Target, the bacterial ribosome-associated cold shock protein YfiA: MLKITSKQLEVTAPIRERIESRFEKLSRHDVQLINPHVIITEEKPGFKIEASVGIPNGELFAQAKHDNLYAAITAMGQKLEKQLNRLTHKPEAQRFASIDHSEEAINVEEDYEEEDAA

Starting antibody Fv: VH: QVQLVQSGAEVKKPGSSVKVSCKASGYTFTTFQISWVRQAPGQGLEYLGYINPLFGTTNYNDKFKGRVTITADKSTSTAYMELSSLRSEDTAVYYCARDGNPQSPDGLDVWGQGTMVTVSS VL: DVVMTQSPLSLPVTLGQPASISCRSSQSLLDLLGKDYLYWFQQRPGQSPRRLIYKVSNRSSGVPDRFSGSGSGTDFTLKISRVEAEDVGVYYCMQGLLLPFTFGQGTKLEIK

Structure prediction before any mutation:
Amino acid sequence: MLKITSKQLEVTAPIRERIESRFEKLSRHDVQLINPHVIITEEKPGFKIEASVGIPNGELFAQAKHDNLYAAITAMGQKLEKQLNRLTHKPEAQRFASIDHSEEAINVEEDYEEEDAA
Amino acid sequence: QVQLVQSGAEVKKPGSSVKVSCKASGYTFTTFQISWVRQAPGQGLEYLGYINPLFGTTNYNDKFKGRVTITADKSTSTAYMELSSLRSEDTAVYYCARDGNPQSPDGLDVWGQGTMVTVSS
Amino acid sequence: DVVMTQSPLSLPVTLGQPASISCRSSQSLLDLLGKDYLYWFQQRPGQSPRRLIYKVSNRSSGVPDRFSGSGSGTDFTLKISRVEAEDVGVYYCMQGLLLPFTFGQGTKLEIK
Repeated sequence: MLKITSKQLEVTAPIRERIESRFEKLSRHDVQLINPHVIITEEKPGFKIEASVGIPNGELFAQAKHDNLYAAITAMGQKLEKQLNRLTHKPEAQRFASIDHSEEAINVEEDYEEEDAA
Repeated sequence: QVQLVQSGAEVKKPGSSVKVSCKASGYTFTTFQISWVRQAPGQGLEYLGYINPLFGTTNYNDKFKGRVTITADKSTSTAYMELSSLRSEDTAVYYCARDGNPQSPDGLDVWGQGTMVTVSS
Repeated sequence: DVVMTQSPLSLPVTLGQPASISCRSSQSLLDLLGKDYLYWFQQRPGQSPRRLIYKVSNRSSGVPDRFSGSGSGTDFTLKISRVEAEDVGVYYCMQGLLLPFTFGQGTKLEIK
């Protein structure tokens, strides 16, 4: 169901798990995810990640570039989540905020280590 | 309490198939991958493949040449491993194991009790 | 497939003495960010495997601090500072970087 495409980069188990984790977070919004597809492109230097996923009332698309692939994955996931929140959120306050700040740059401070066991 | 409980031992003839179940409890089934590993008597551990229960995504060890099929039923929180065209060398204990949370350390953190599959004529 | 090679395969140890198990991979287990995906499992007689160490040096919950892991790239070590009777069993390393995941042959630890 989730498709990951990369021509020059070997998609290791950790890379796949990081991508799947972002889509798992997205799925917590109780919305059907339709044909999620992620494309990884190695740029020298750095990486570009592109993601698309269908939902019953539309489509989500995000693109992120970063020298660190895991940071690019995090940024991509955050952009998709932001778009989904706009489409499924409660009305007043959230709408005003999202319109004024859409497509903002993503911070790279998010921790790459996964230390917490279930 | 996180737990993986497997179906009981099976005795099979060569050429037949076996389907082993693995019921998960104590956590959200769709947030972790389920891997399958086997161990022939007196031997080491051999990885068969995994399933992501949320997306149905699988990956299989090519050594088994398409004889392994891994599925999951979200409604019962149960994963299944089916091995077809059984041979005597498939006699082993089959384990399911939970892969770590994608946001936390990986590597088979909880194991089922194992299911003995004996293939004999 | 990545080949994982353990040594020794048999490890008789006197109670209270240290033990050391080596695991080598046929290729580097480092990812793009310098993290190694090497795991250690313990299988006590008659039991399922139990994860001891994840990503080289992190102890799983409930694992005594006498167990430690180290190494990088292709060369890894599990150490037990003082062997106890309950440590009897077979120890496996596993690589978790490339599918299929692969295990070492196992090291049988016995009390002599």

The site is a YfiA helix running from A13 to R28, plus its surroundings. VH faces its acidic residues E17, E20 and E24 and a nonpolar patch at L2 and F23. VL covers the start of the helix and nearby F47, L69 and Y70.

Binder residues carry a VH or VL prefix, unprefixed residues belong to YfiA, and numbering is sequential along each chain. All structures and outcomes here are computed, with no experimental confirmation. Each candidate is compared with the baseline, the best design so far.

## Candidate 1: VH N101G + VH P102S

In CDR-H3, VH N101 has no steady target contact and VH P102 rests against S21. The predicted outcome of replacing both is an improvement, and the pair enters the baseline.

The glycine backbone hydrogen-bonds to E17, while the serine keeps the S21 contact and hydrogen-bonds to E24 and R28. A more flexible loop may fit this polar face better, though neither replacement can be credited alone.

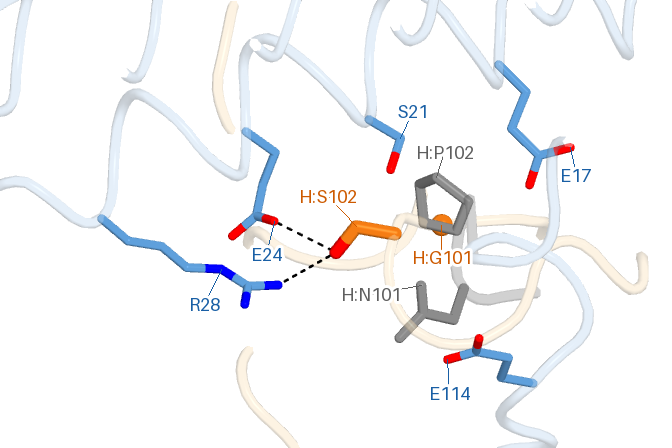
VH N101G + VH P102S near E17, S21, E24 and R28, with old side chains gray, new ones orange and target residues blue. In every panel, a dashed line is a polar contact in that particular model; a bond that most other predictions lack is treated as absent in the text.

## Candidate 2: VH T31R

VH T31 in CDR-H1 only grazes E24. Arginine here is predicted to enhance binding, and it is carried forward.

The longer side chain lies against E24 and R28 and forms a salt bridge with E24. That pairing probably outweighs both the nearby positive charge of R28 and a lost contact between VH L54 and S27.

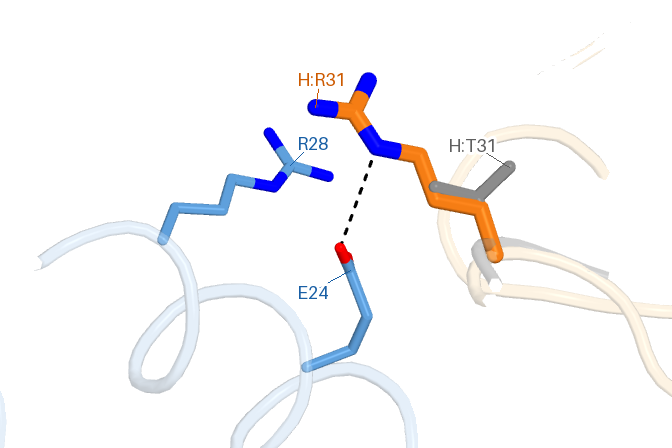
VH T31R beside E24 and R28.

## Candidate 3: VH Y50D + VL L98Q

VH Y50 lies against R16, and VL L98 against E10 and T12. Modelled binding goes down, so the baseline stands.

The aspartate makes a salt bridge with R16, but the glutamine hardly reaches E10 and T12. The packing given up at these positions may be worth more than the new charge pair.

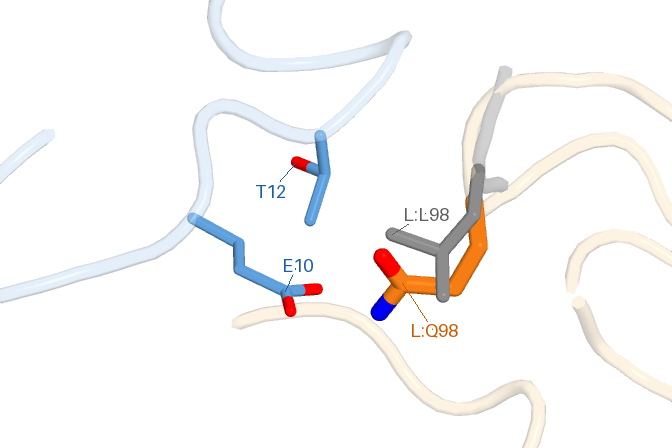
VL L98Q beside E10 and T12.

## Candidate 4: VH N52D + VL D31E

VH N52 hydrogen-bonds to E20, and VL D31 to Y70. These replacements weaken the predicted interaction and are dropped.

The glutamate keeps the Y70 bond and adds contact with P14. The aspartate is the likelier problem, since it trades a hydrogen bond for a negative charge next to E20.

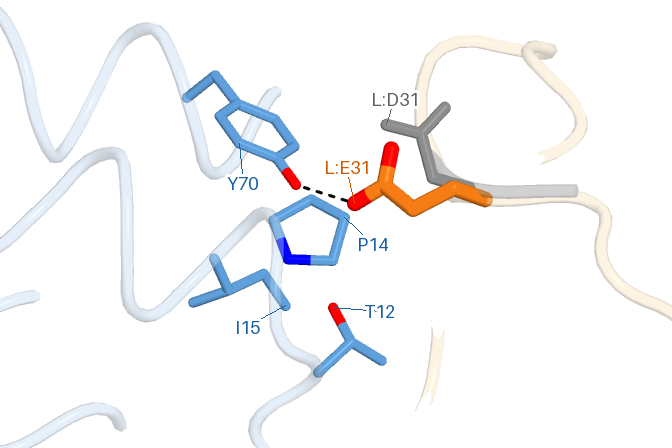
VL D31E among T12, P14, I15 and Y70.

## Candidate 5: VH F55E

VH F55 in CDR-H2 sits on L2 and F23. The computed effect of glutamate is strongly negative, and phenylalanine stays.

The complex cannot be modelled with confidence, so there are no new contacts to read. Putting a charge in place of a ring on a nonpolar patch plausibly removes an anchor.

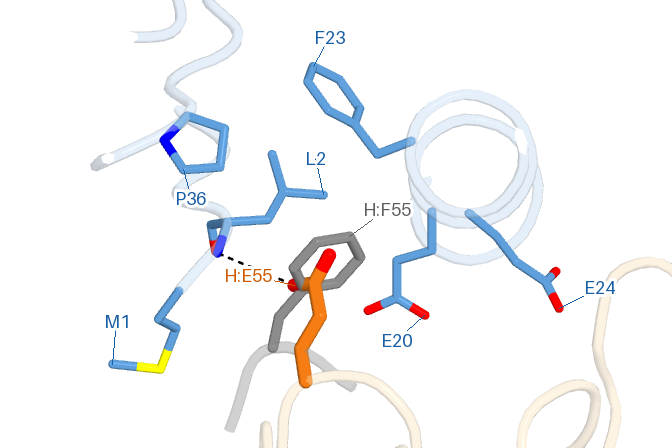
VH F55E with L2, E20, F23 and E24.

## Candidate 6: VH S104L + VL L33W

VH S104 has no steady partner, while VL L33 touches Y70 and V108. Relative to the baseline, this candidate is expected to bind worse and is set aside.

The leucine finds no partner either. The tryptophan spreads over I15, F47, N68, L69 and Y70, but the pose shifts and VH S102 loses its hydrogen bonds to E24 and R28. Extra bulk on one side may be disturbing the fit on the other.

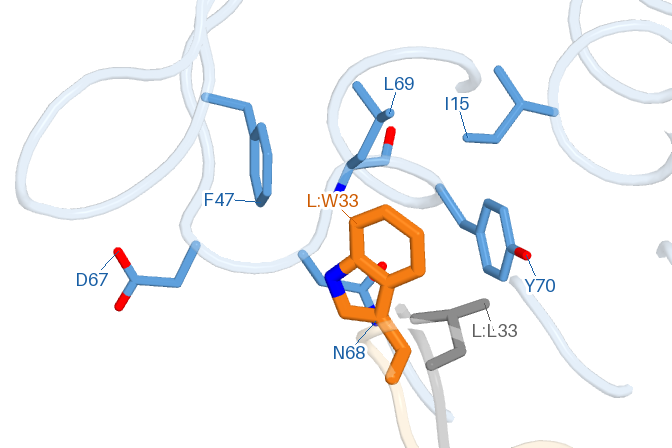
VL L33W near I15, F47, N68, L69 and Y70, with the old binder laid onto the new pose.

## Candidate 7: VH R31Q + VH L54F

VH R31 holds the salt bridge to E24, which VH L54 also touches. The predicted result is a large loss, leaving the baseline unchanged.

No reliable pose emerges. Glutamine cannot form the salt bridge and phenylalanine may crowd the helix, but their shares of the loss cannot be separated.

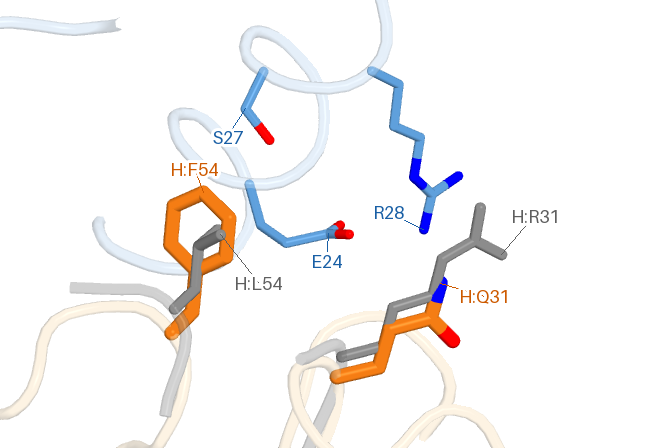
VH R31Q + VH L54F with E24, S27 and R28.

## Candidate 8: VH R31W

Here only VH R31 changes, the residue that pairs with E24 and lies alongside R28. The prediction is sharply reduced binding, so arginine stays.

Tryptophan still touches both residues and even hydrogen-bonds to E24. This suggests that the positive charge matters, and that covering the same surface is no substitute.

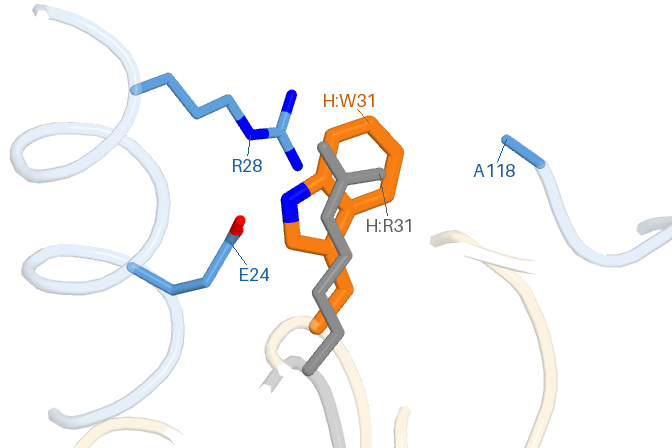
VH R31W beside E24 and R28.

## Candidate 9: VH Q103Y + VL L33D

VH Q103 brushes R28, E115 and D116, and VL L33 touches Y70 and V108. Modelled binding goes up, and both replacements join the baseline.

The tyrosine rests against E113 in the acidic tail of YfiA. The aspartate keeps contact with Y70, while neighbouring VL D31 gains a hydrogen bond to T12. The benefit could come from the tail contact, a better seated CDR-L1, or both.

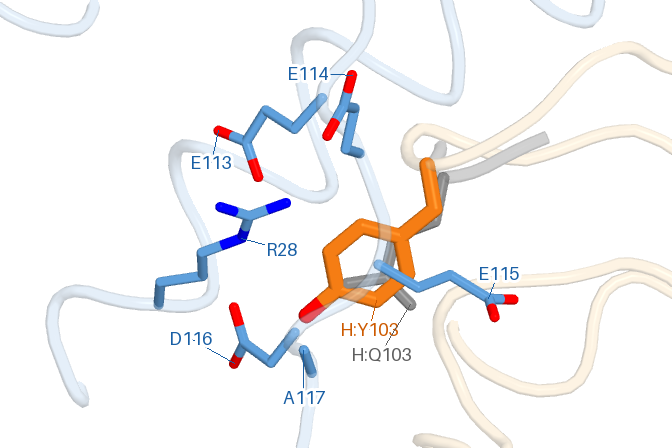
VH Q103Y with R28, E113, E115 and D116.

## Candidate 10: VH L54H

VH L54 in CDR-H2 leans on E24. Histidine greatly weakens the predicted interaction and is not kept.

It retains the E24 contact and adds a hydrogen bond to S27, yet the Fv shifts and VL L32 loses Y70. A polar ring may fit less well than leucine, but the contacts do not explain so large a drop.

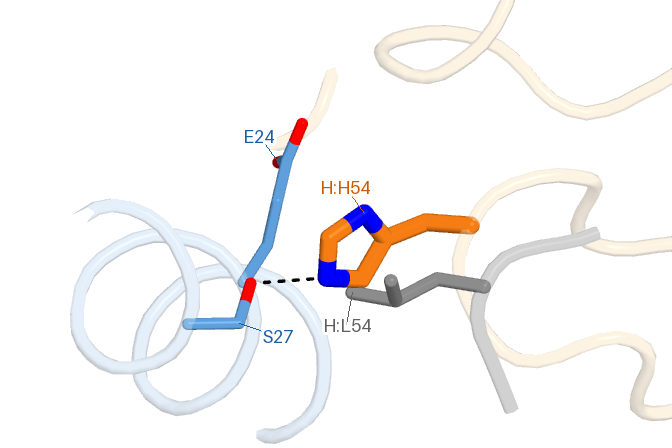
VH L54H beside E24 and S27.

## Candidate 11: VH F55R + VH Y103D

VH F55 covers L2, E20 and F23, and VH Y103 touches E113. The expected effect on binding is strongly negative, and the baseline holds.

The binder's placement is too uncertain to assign contacts. Arginine probably suits the nonpolar patch poorly, as glutamate appears to, and the aspartate may also repel the acidic tail.

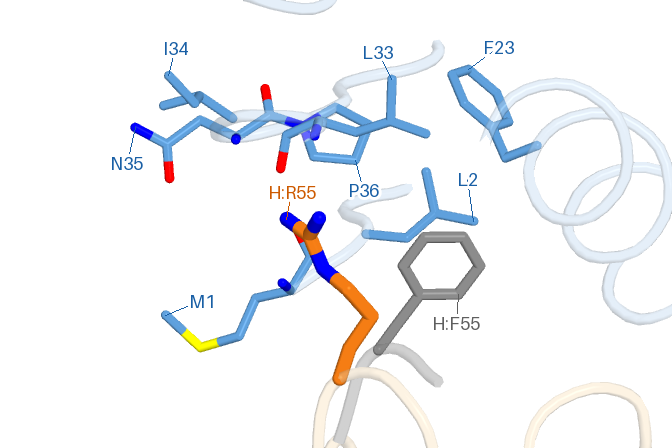
VH F55R near M1, L2, F23 and P36, with the variant laid onto the earlier design's pose.

## Candidate 12: VH Y50K + VH G100Y

In this baseline VH Y50 only skims R16 and E20, and VH G100 skims E17. The candidate is predicted to bind worse and is dropped.

The lysine makes no steady contact, the new tyrosine presses against E17, and the pose moves. CDR-H3 may lack room for a ring here, or VH Y50 may matter more than its light contacts suggest.

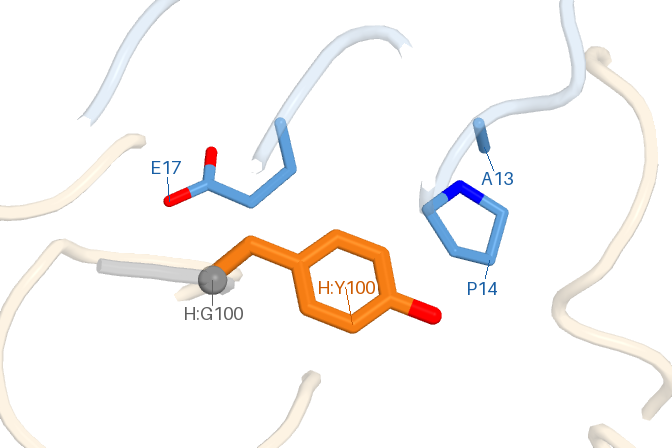
VH G100Y near A13, P14 and E17.

## Candidate 13: VH R98L + VH S104Y

VH R98 forms a salt bridge with E115, and VH S104 just reaches E113. The computed outcome is a loss, so neither replacement is kept.

The leucine has no steady partner, while the tyrosine hydrogen-bonds to R18 in a shifted pose. Losing a charge pair with the tail is a plausible cause, though the added bulk could contribute.

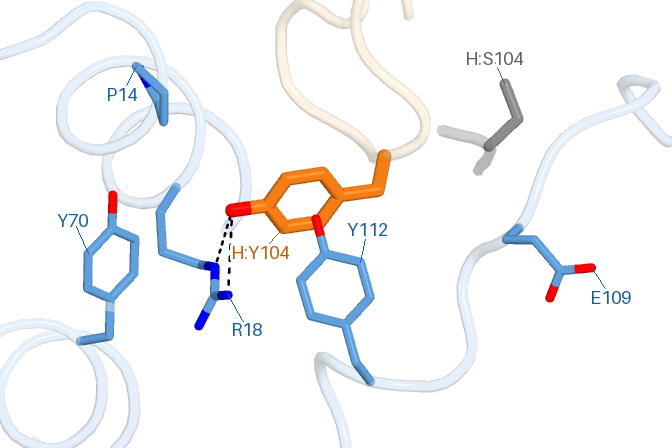
VH S104Y near P14, R18 and Y112, with the old binder laid onto the new pose.

## Candidate 14: VH Q33H + VL D31W

VH Q33 hydrogen-bonds to E20, and VL D31 to T12 and Y70. The predicted call is reduced binding, and the baseline stays.

Histidine preserves the E20 bond. Tryptophan contacts L9, T12, P14 and I15 but gives up the aspartate's hydrogen bonds. The pose changes and VL L32 comes away from L69 and Y70, which points to crowding around CDR-L1.

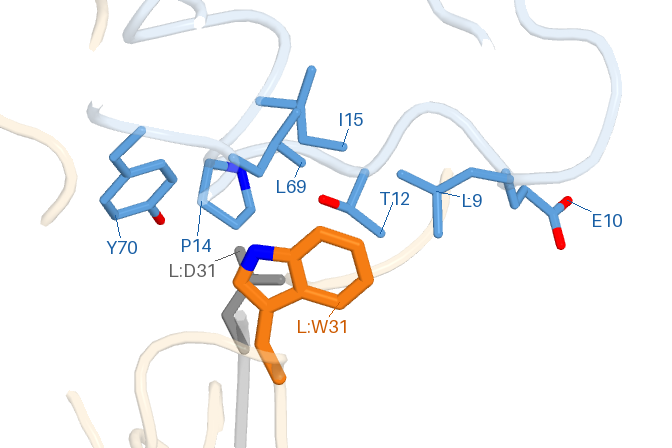
VL D31W among L9, T12, P14, I15 and Y70.

## Candidate 15: VH G101A + VL L98R

VH G101 no longer has a steady contact in this baseline, and VL L98 lies against E10 and T12. Modelled binding is about flat, so the baseline is retained.

The alanine also lacks a partner, while the arginine gains a salt bridge with E10 and loses T12. The charge pair may simply offset the lost packing.

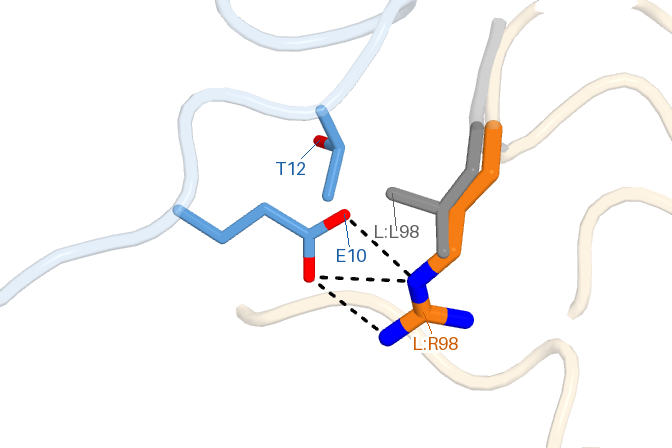
VL L98R beside E10 and T12.

## Candidate 16: VL D31H + VL L32Y

VL D31 hydrogen-bonds to T12 and Y70, and VL L32 nestles against F47, L69 and Y70. The pair weakens the predicted interaction and is not carried forward.

Histidine keeps those hydrogen bonds, but tyrosine leaves the leucine's partners and touches I15 instead. Losing that nonpolar fit is the likelier cause.

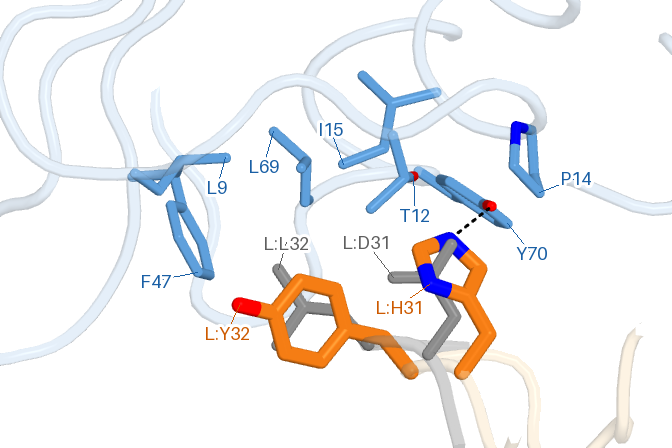
VL D31H + VL L32Y with T12, I15, F47, L69 and Y70.

## The resulting design

Candidate 9 ranks best overall and is predicted to bind far better than the start. It carries VH T31R + VH N101G + VH P102S + VH Q103Y + VL L33D.

Its sequence: VH: QVQLVQSGAEVKKPGSSVKVSCKASGYTFTRFQISWVRQAPGQGLEYLGYINPLFGTTNYNDKFKGRVTITADKSTSTAYMELSSLRSEDTAVYYCARDGGSYSPDGLDVWGQGTMVTVSS VL: DVVMTQSPLSLPVTLGQPASISCRSSQSLLDLDGKDYLYWFQQRPGQSPRRLIYKVSNRSSGVPDRFSGSGSGTDFTLKISRVEAEDVGVYYCMQGLLLPFTFGQGTKLEIK

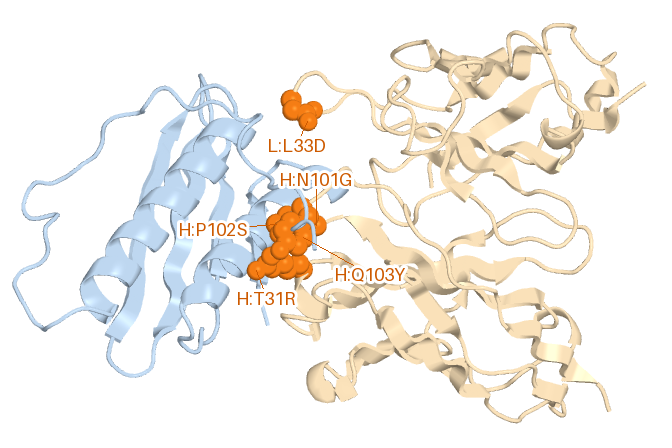
The whole final complex, with YfiA pale blue, the Fv pale orange and side chains that differ from the start as orange spheres.

## What YfiA wants from a binder

The clearest preferences come from single replacements. The predictions favor a positive side chain at VH 31 to pair with E24, phenylalanine at VH 55 on L2 and F23, and leucine over histidine at VH 54.

Paired replacements give less certain guidance. They favor a neutral hydrogen-bonding residue at VH 52 for E20, small residues at VH 101 and VH 102, and VH R98 and VH Y103 facing the acidic tail. In VL they favor compact side chains: aspartates at VL 31 and VL 33 around Y70, and leucine at VL 32 against F47 and L69.

The predictions disfavor a charge on the nonpolar patch, an acid beside E20, and large rings in CDR-L1. An added hydrogen bond or salt bridge is not enough by itself, especially when existing packing is lost or the pose shifts.